Designing a nanobody against a siderophore-interacting protein domain

The target, an Actinomycetes siderophore-interacting protein C-terminal domain-containing protein (possibly one domain of it): MGSKFRLPDPLPSEFIIFGDTASLSAINSLLDAIGDTPARVWLEWQRESDRDIPVHVSDTVTVTWLERINDGQLLREIAEQITCPPGAFAWVGCDGLTTRSIMQTIRGRHALPKTSIKAQAYWK

The starting nanobody: QVQLVESGGGLVQTGDSLRLSCAASGRTFSLDIMGWFRQAPGKERELVAAILVLISRTYYADFAKGRFTISRDNAKNMLYLRMSSLKPEDTAVYYCAALGNSRFFLEPGSFAYWGQGTQVTVSS

Co-folded model of the target and the binder:
Amino acid sequence: MGSKFRLPDPLPSEFIIFGDTASLSAINSLLDAIGDTPARVWLEWQRESDRDIPVHVSDTVTVTWLERINDGQLLREIAEQITCPPGAFAWVGCDGLTTRSIMQTIRGRHALPKTSIKAQAYWK
Amino acid sequence: QVQLVESGGGLVQTGDSLRLSCAASGRTFSLDIMGWFRQAPGKERELVAAILVLISRTYYADFAKGRFTISRDNAKNMLYLRMSSLKPEDTAVYYCAALGNSRFFLEPGSFAYWGQGTQVTVSS
Repeated sequence: MGSKFRLPDPLPSEFIIFGDTASLSAINSLLDAIGDTPARVWLEWQRESDRDIPVHVSDTVTVTWLERINDGQLLREIAEQITCPPGAFAWVGCDGLTTRSIMQTIRGRHALPKTSIKAQAYWK
Repeated sequence: QVQLVESGGGLVQTGDSLRLSCAASGRTFSLDIMGWFRQAPGKERELVAAILVLISRTYYADFAKGRFTISRDNAKNMLYLRMSSLKPEDTAVYYCAALGNSRFFLEPGSFAYWGQGTQVTVSS
């Protein structure tokens, strides 16, 4: 088991997750660990077959696969428009630029504190 | 837990316009992706249009481009399909649908919630 990422304690009211196939294994580990905590997951795909990779969903988890266009435009737009309720935790595991952009949006526009954000680039 | 109810179908003539409506209700409502599908007698159900609700990004089948417009009123939980320049080949039962916990794949199998359908008949 990867022991370097620790779940927030206490668990947040909801997880807001951005990723792609490079981070999906880590996302599935997170989804396995969070029990009934709600999560909204947005994943980029580049090849149609990417969408065949299993996501460990539950009744409290929603997953939306989106085509990668314009270097991550759709995920950046979603990050701008989502509602981040108080107590939410954001997990961002995309390419370098997309990860940085989403992290900046969540910290700035949505005012989520650094302690409620895990942002890690998975590729360039 | 999501109910979808279509209305606005009917008999119209070639060249007419028609607006279909879909009322969404329920305690758990998927707001990520909604769409319209149609099924003509003897054919498989096919996508007409879909909308990624959060950022208002729309997708259209080739036969619908330039003639049909999907839109959503979030305050009223309504999804619309405005159809113009109708042709006899547009005759079908039209269904409102919403995506569940599945990958974004604009096929009927990716949608978890369906309305009862509304008949549109276009005469020559």

Numbering is sequential along each chain, without an antibody scheme. The nanobody's CDR1 and CDR3 loops meet target strands around Trp42 and Val61 to Leu66, CDR3 also reaches target Arg51, and CDR2 lies against the helix carrying target Leu74, Glu77 and Ile78. All structures and outcomes are computed, with effects judged by a predicted interface score and none confirmed experimentally. Each trial edits the parent sequence, meaning the best nanobody so far.

Trial 1. Problem: In CDR2, Tyr59 only grazes target Leu74. What follows from Tyr59 to Phe? Solution: The variant is superior by the score and becomes the parent sequence. Phe59 has no steady contact, while binder Arg57 gains a salt bridge with target Glu77 and binder Arg103 stops packing on target Arg51. Any benefit of removing the hydroxyl is probably indirect.

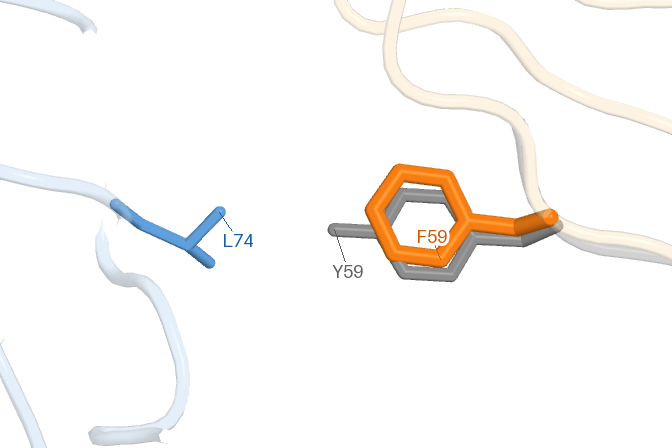
Tyr59 to Phe beside target Leu74, with the old side chain gray, the new one orange and target residues blue. Each close-up shows one of several predicted models, with close polar atoms joined by dashes; only those that persist from model to model count as bonds in the text.

Trial 2. Problem: In CDR3, Gly100 makes no steady contact and Phe104 rests on target Trp65. How do Gly100 to Ile and Phe104 to Thr fare together? Solution: They are predicted to impair binding greatly and are dropped. No reliable pose emerges. Lost aromatic packing or a stiffer loop could be responsible.

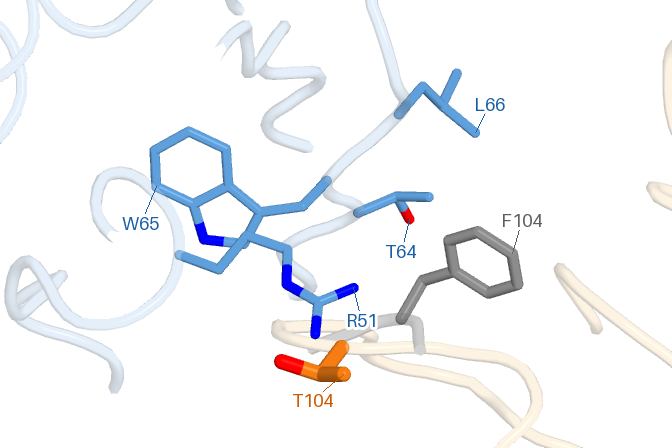
Phe104 to Thr, laid onto the earlier design's pose, near target Arg51, Thr64, Trp65 and Leu66.

Trial 3. Problem: CDR1 Asp32 now only brushes target Trp42, CDR2 Leu54 packs against target Trp42, Ile78, Gln81 and Ile82, and CDR3 Ser102 grazes target Val63. What do Asp32 to Asn, Leu54 to Ile and Ser102 to Asp do? Solution: The trio is predicted to improve binding and is kept. Asn32 packs on Trp42 and hydrogen-bonds to target Thr64, while Ile54 keeps the same partners. Asp102 packs on target Val55 and Val57, pairs backbones with Val63 and hydrogen-bonds to target Trp65. Binder Asn101 also gains contacts. Better anchoring along the strand may explain the gain, though no edit is isolated.

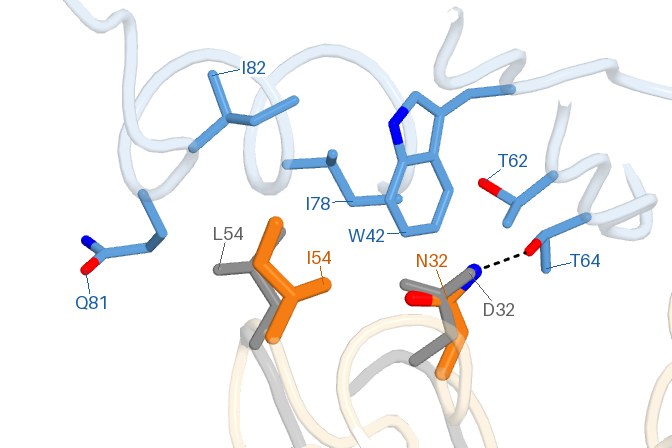
Leu54 to Ile and Asp32 to Asn, with target Trp42, Thr62, Thr64, Ile78, Gln81 and Ile82.

Trial 4. Problem: CDR3 Arg103 now barely reaches target Val63 and Trp65. Does Arg103 to Lys matter? Solution: By the score it is far superior, and it carries forward. Lys103 only skims Trp65, but binder Asp102, Phe104 and Phe105 gain packing on target Val63, Asp50 and Trp45, respectively. Binder Glu107 loses its salt bridge with target Arg51. Lysine's slimmer charged tip may let the loop settle.

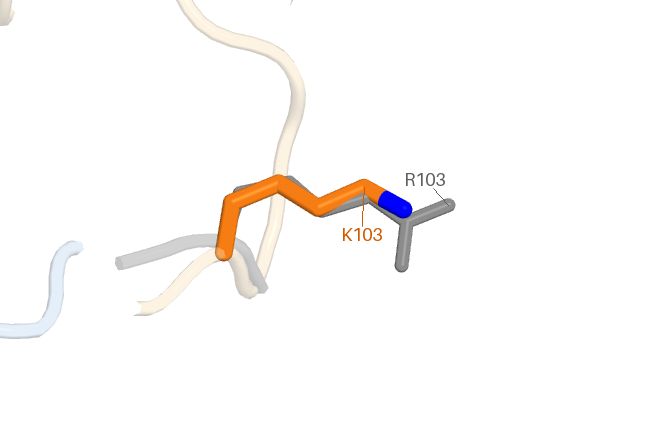
Arg103 to Lys, with no target residue close enough to draw.

Trial 5. Problem: Asn32 contacts target Trp42 and Thr64. CDR3 Asn101 hydrogen-bonds to the backbone of target Val61 and Val63 and packs on Thr62. What comes of Asn32 to Thr with Asn101 to Met? Solution: The pair is far inferior by the score and is discarded. Thr32 retains only the Thr64 hydrogen bond, Met101 makes glancing contacts, and binder Asp102 loses its backbone pairing. Methionine cannot reproduce the amide's hydrogen bonds, a plausible cause, though either edit may contribute.

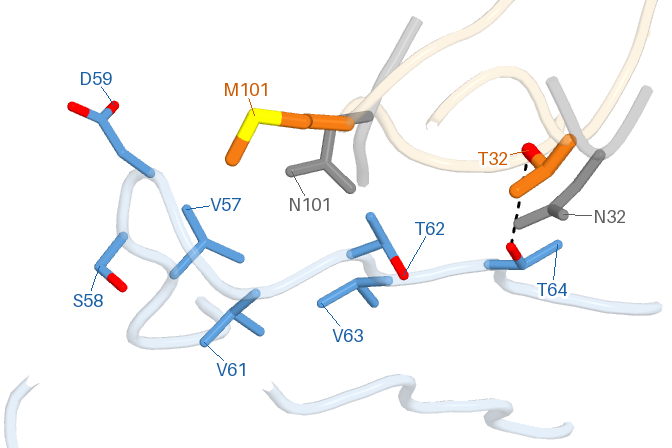
Asn101 to Met and Asn32 to Thr, with target Val57 to Asp59 and Val61 to Thr64.

Trial 6. Problem: CDR3 Phe105 lies against target Trp45, Glu48 and Arg51. What is the effect of Phe105 to Tyr? Solution: A large impairment of binding is predicted, so the parent sequence stands. Tyr105 keeps Arg51 and hydrogen-bonds to target Asp52 but leaves Trp45 and Glu48. Binder Asp102 loses packing and its backbone pairing. The new bond apparently cannot offset a poorer fit.

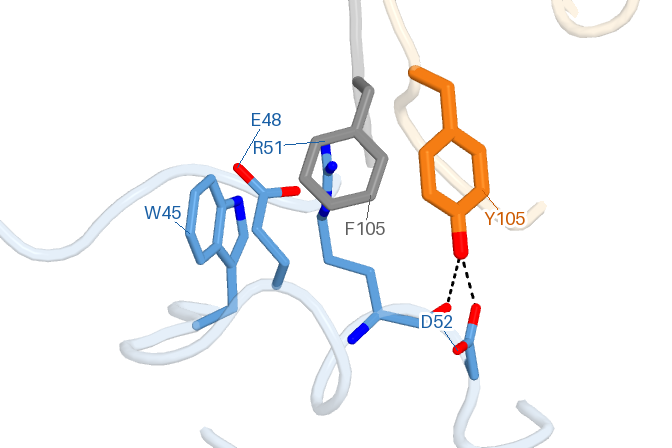
Phe105 to Tyr, with target Trp45, Glu48, Arg51 and Asp52.

Trial 7. Problem: Asn32 contacts target Trp42 and Thr64, while Asp102 engages target Val55, Val57, Val63 and Trp65. How does Asn32 to Thr fare alongside Asp102 to Ser? Solution: This variant is far inferior by the score and is set aside. Thr32 keeps both contacts, but Ser102 merely brushes Val63 and Trp65, and binder Phe104 and Phe105 lose some packing. That points toward position 102 without proving it.

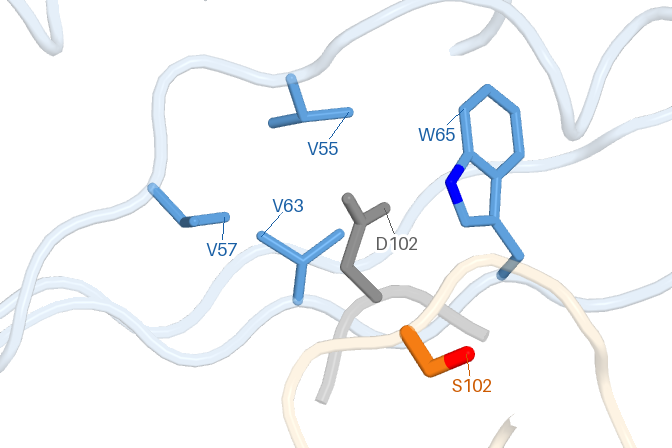
Asp102 to Ser, with target Val55, Val57, Val63 and Trp65.

Trial 8. Problem: Lys103 hardly touches target Trp65. What happens with Lys103 to Tyr? Solution: The edit is predicted to impair binding severely and is not kept. Tyr103 packs on target Arg51 and Trp65 and hydrogen-bonds to the Arg51 backbone. However, binder Asp102 loses its Trp65 hydrogen bond and its packing on target Val55 and Val63. The ring seems to gain contacts at its neighbor's expense.

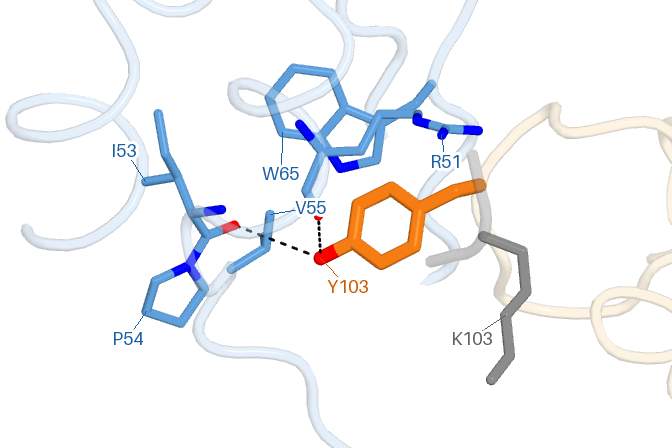
Lys103 to Tyr, with target Arg51, Ile53, Pro54, Val55 and Trp65.

Trial 9. Problem: Given the same faint contact with target Trp65, what does Lys103 to Ala do? Solution: Alanine is also far inferior by the score, so lysine stays. Ala103 grazes target Val63 and Trp65, and binder Asp102 again loses packing on target Val55 and Val63. Small size is evidently not enough. Lysine may support the loop's shape in a way its own contacts do not reveal.

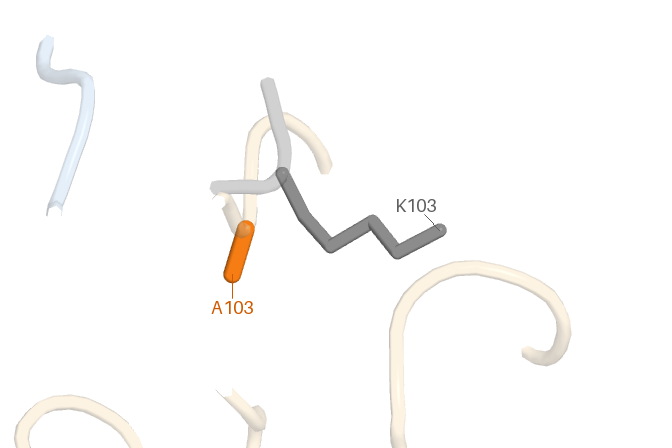
Lys103 to Ala, with no target residue near enough to draw.

Trial 10. Problem: In CDR2, Leu52 packs on target Leu66, and Ile55 on target Glu77, Ile78 and Gln81. What results from Leu52 to Gly with Ile55 to Leu? Solution: Binding is predicted to be greatly impaired, and both edits are dropped. The complex cannot be modelled with confidence. Glycine removes a hydrophobic side chain and may loosen the loop, but the reshaping at position 55 could also matter.

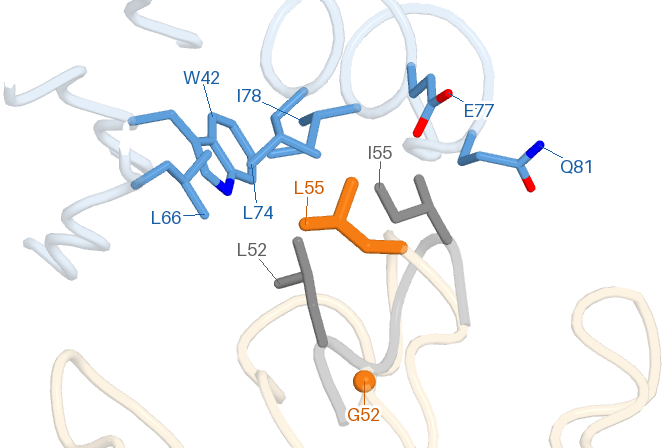
Ile55 to Leu and Leu52 to Gly, with target Trp42, Leu66, Leu74, Glu77, Ile78 and Gln81.

Trial 11. Problem: Phe105 packs on target Trp45, Glu48 and Arg51. How does Phe105 to Leu compare? Solution: The score rates it far inferior, and phenylalanine remains. Leu105 holds only Arg51, and binder Asp102 loses packing and its backbone pairing. Taken with the tyrosine result, this suggests a spot suited to a flat ring without a polar tip.

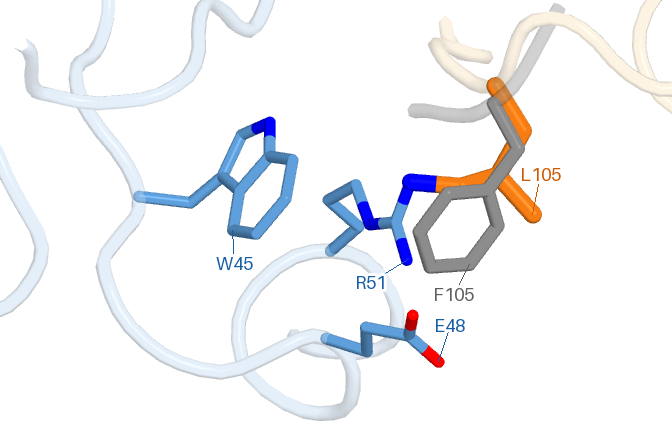
Phe105 to Leu, with target Trp45, Glu48 and Arg51.

Trial 12. Problem: Asn32 packs on target Trp42 and hydrogen-bonds to Thr64. What does Asn32 to Leu bring? Solution: It is predicted to impair binding greatly and is rejected. Leu32 packs on both residues but forms no hydrogen bond, and CDR3 loses some packing, although salt bridges appear elsewhere. A polar amide probably suits this spot better than a nonpolar group of similar size.

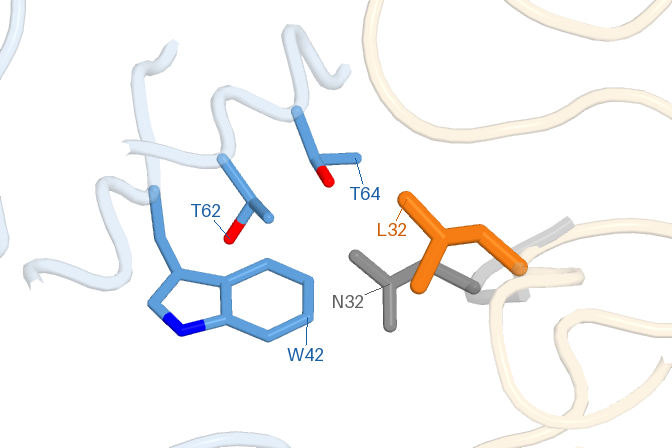
Asn32 to Leu, with target Trp42, Thr62 and Thr64.

Trial 13. Problem: Asn101 bonds to the backbone of target Val61 and Val63 and rests on Thr62. What follows from Asn101 to Ser? Solution: The variant is far inferior by the score, leaving the parent sequence unchanged. Ser101 only skims Val63, and binder Asp102 loses contacts with target Val55, Val57 and Trp65. Serine is polar but likely too short to replace the amide's bonds.

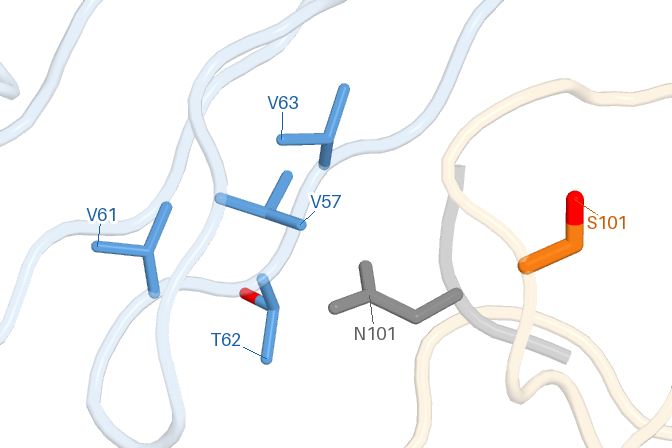
Asn101 to Ser, with target Val57, Val61, Thr62 and Val63.

Trial 14. Problem: CDR1 Ser30 grazes target Thr62, and CDR2 Arg57 packs on target Leu74. What do Ser30 to Ile and Arg57 to Tyr do together? Solution: They are predicted to improve binding and enter the parent sequence. Ile30 makes no steady contact. Tyr57 packs on target Ile69 and Leu74, and binder Ile55 now reaches Leu74 too. Fuller coverage of this hydrophobic patch is a likely reason, though neither edit is tested alone.

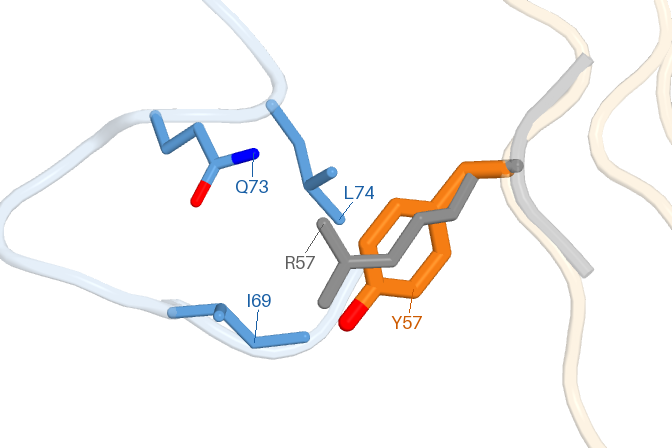
Arg57 to Tyr, with target Ile69, Gln73 and Leu74.

Trial 15. Problem: Binder Ile55 lies along the target's Leu74 to Gln81 helix, Asp102 engages target Val55, Val57, Val63 and Trp65, and Phe104 packs on target Trp45, Asp50, Arg51 and Trp65. What comes of Ile55 to Gly, Asp102 to Trp and Phe104 to Tyr? Solution: The combination is far inferior by the score and is discarded. With no dependable pose, lost helix packing and crowding in CDR3 remain only possible explanations.

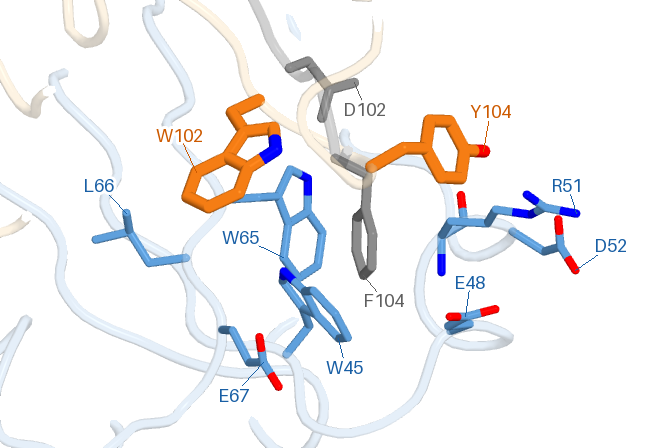
Asp102 to Trp and Phe104 to Tyr, laid onto the earlier design's pose, near target Trp45, Glu48, Arg51, Asp52 and Trp65 to Glu67.

Trial 16. Problem: With Asp102 and Phe104 making those same contacts, including one each to target Trp65, how do Asp102 to Tyr and Phe104 to Leu fare? Solution: Predicted binding is greatly impaired, so neither is kept. Tyr102 retains only target Val57, Leu104 keeps only target Arg51 and Trp65, and binder Asn32 and Phe105 lose packing. Both the lost hydrogen bonds and the missing ring at 104 may contribute.

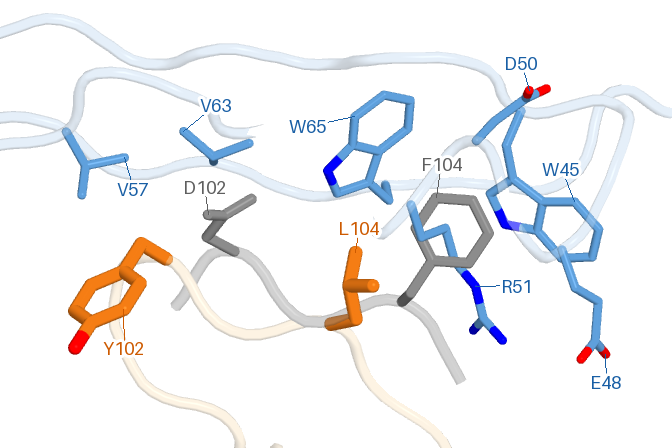
Phe104 to Leu and Asp102 to Tyr, with target Trp45, Glu48, Asp50, Arg51, Val57, Val63 and Trp65.

The best design comes from trial 14. It is far superior to the start by the score and has a confidently predicted interface. It carries Ser30 to Ile, Asp32 to Asn, Leu54 to Ile, Arg57 to Tyr, Tyr59 to Phe, Ser102 to Asp and Arg103 to Lys.

Final sequence: QVQLVESGGGLVQTGDSLRLSCAASGRTFILNIMGWFRQAPGKERELVAAILVIISYTFYADFAKGRFTISRDNAKNMLYLRMSSLKPEDTAVYYCAALGNDKFFLEPGSFAYWGQGTQVTVSS

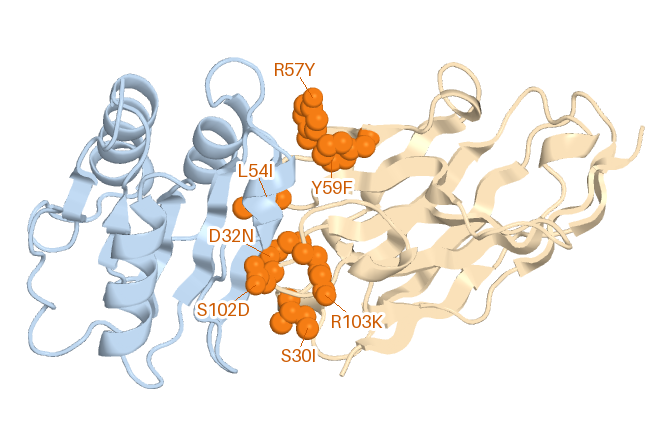
The final complex, with the target pale blue, the binder pale orange and side chains that differ from the start as orange spheres.

The predictions favor compact hydrogen-bonding residues along the target's Val61 to Trp65 strand: binder Asn32, Asn101 and Asp102. They favor phenylalanines at binder 104 and 105 against target Trp45 and Arg51, with lysine at 103 despite its scant contact. In CDR2, they favor Leu52, Ile54, Ile55 and Tyr57 covering target Trp42, Leu66, Ile69, Leu74 and Ile78, although this evidence comes from combined edits.

The predictions disfavor leucine at binder 32, serine at 101, arginine, tyrosine or alanine at 103, and tyrosine or leucine at 105. Combinations that put glycine at 52 or 55, or replace Asp102 or Phe104, also fare poorly. Above all, they favor keeping Asp102 seated on the strand, since new contacts elsewhere repeatedly fail to compensate when it slips.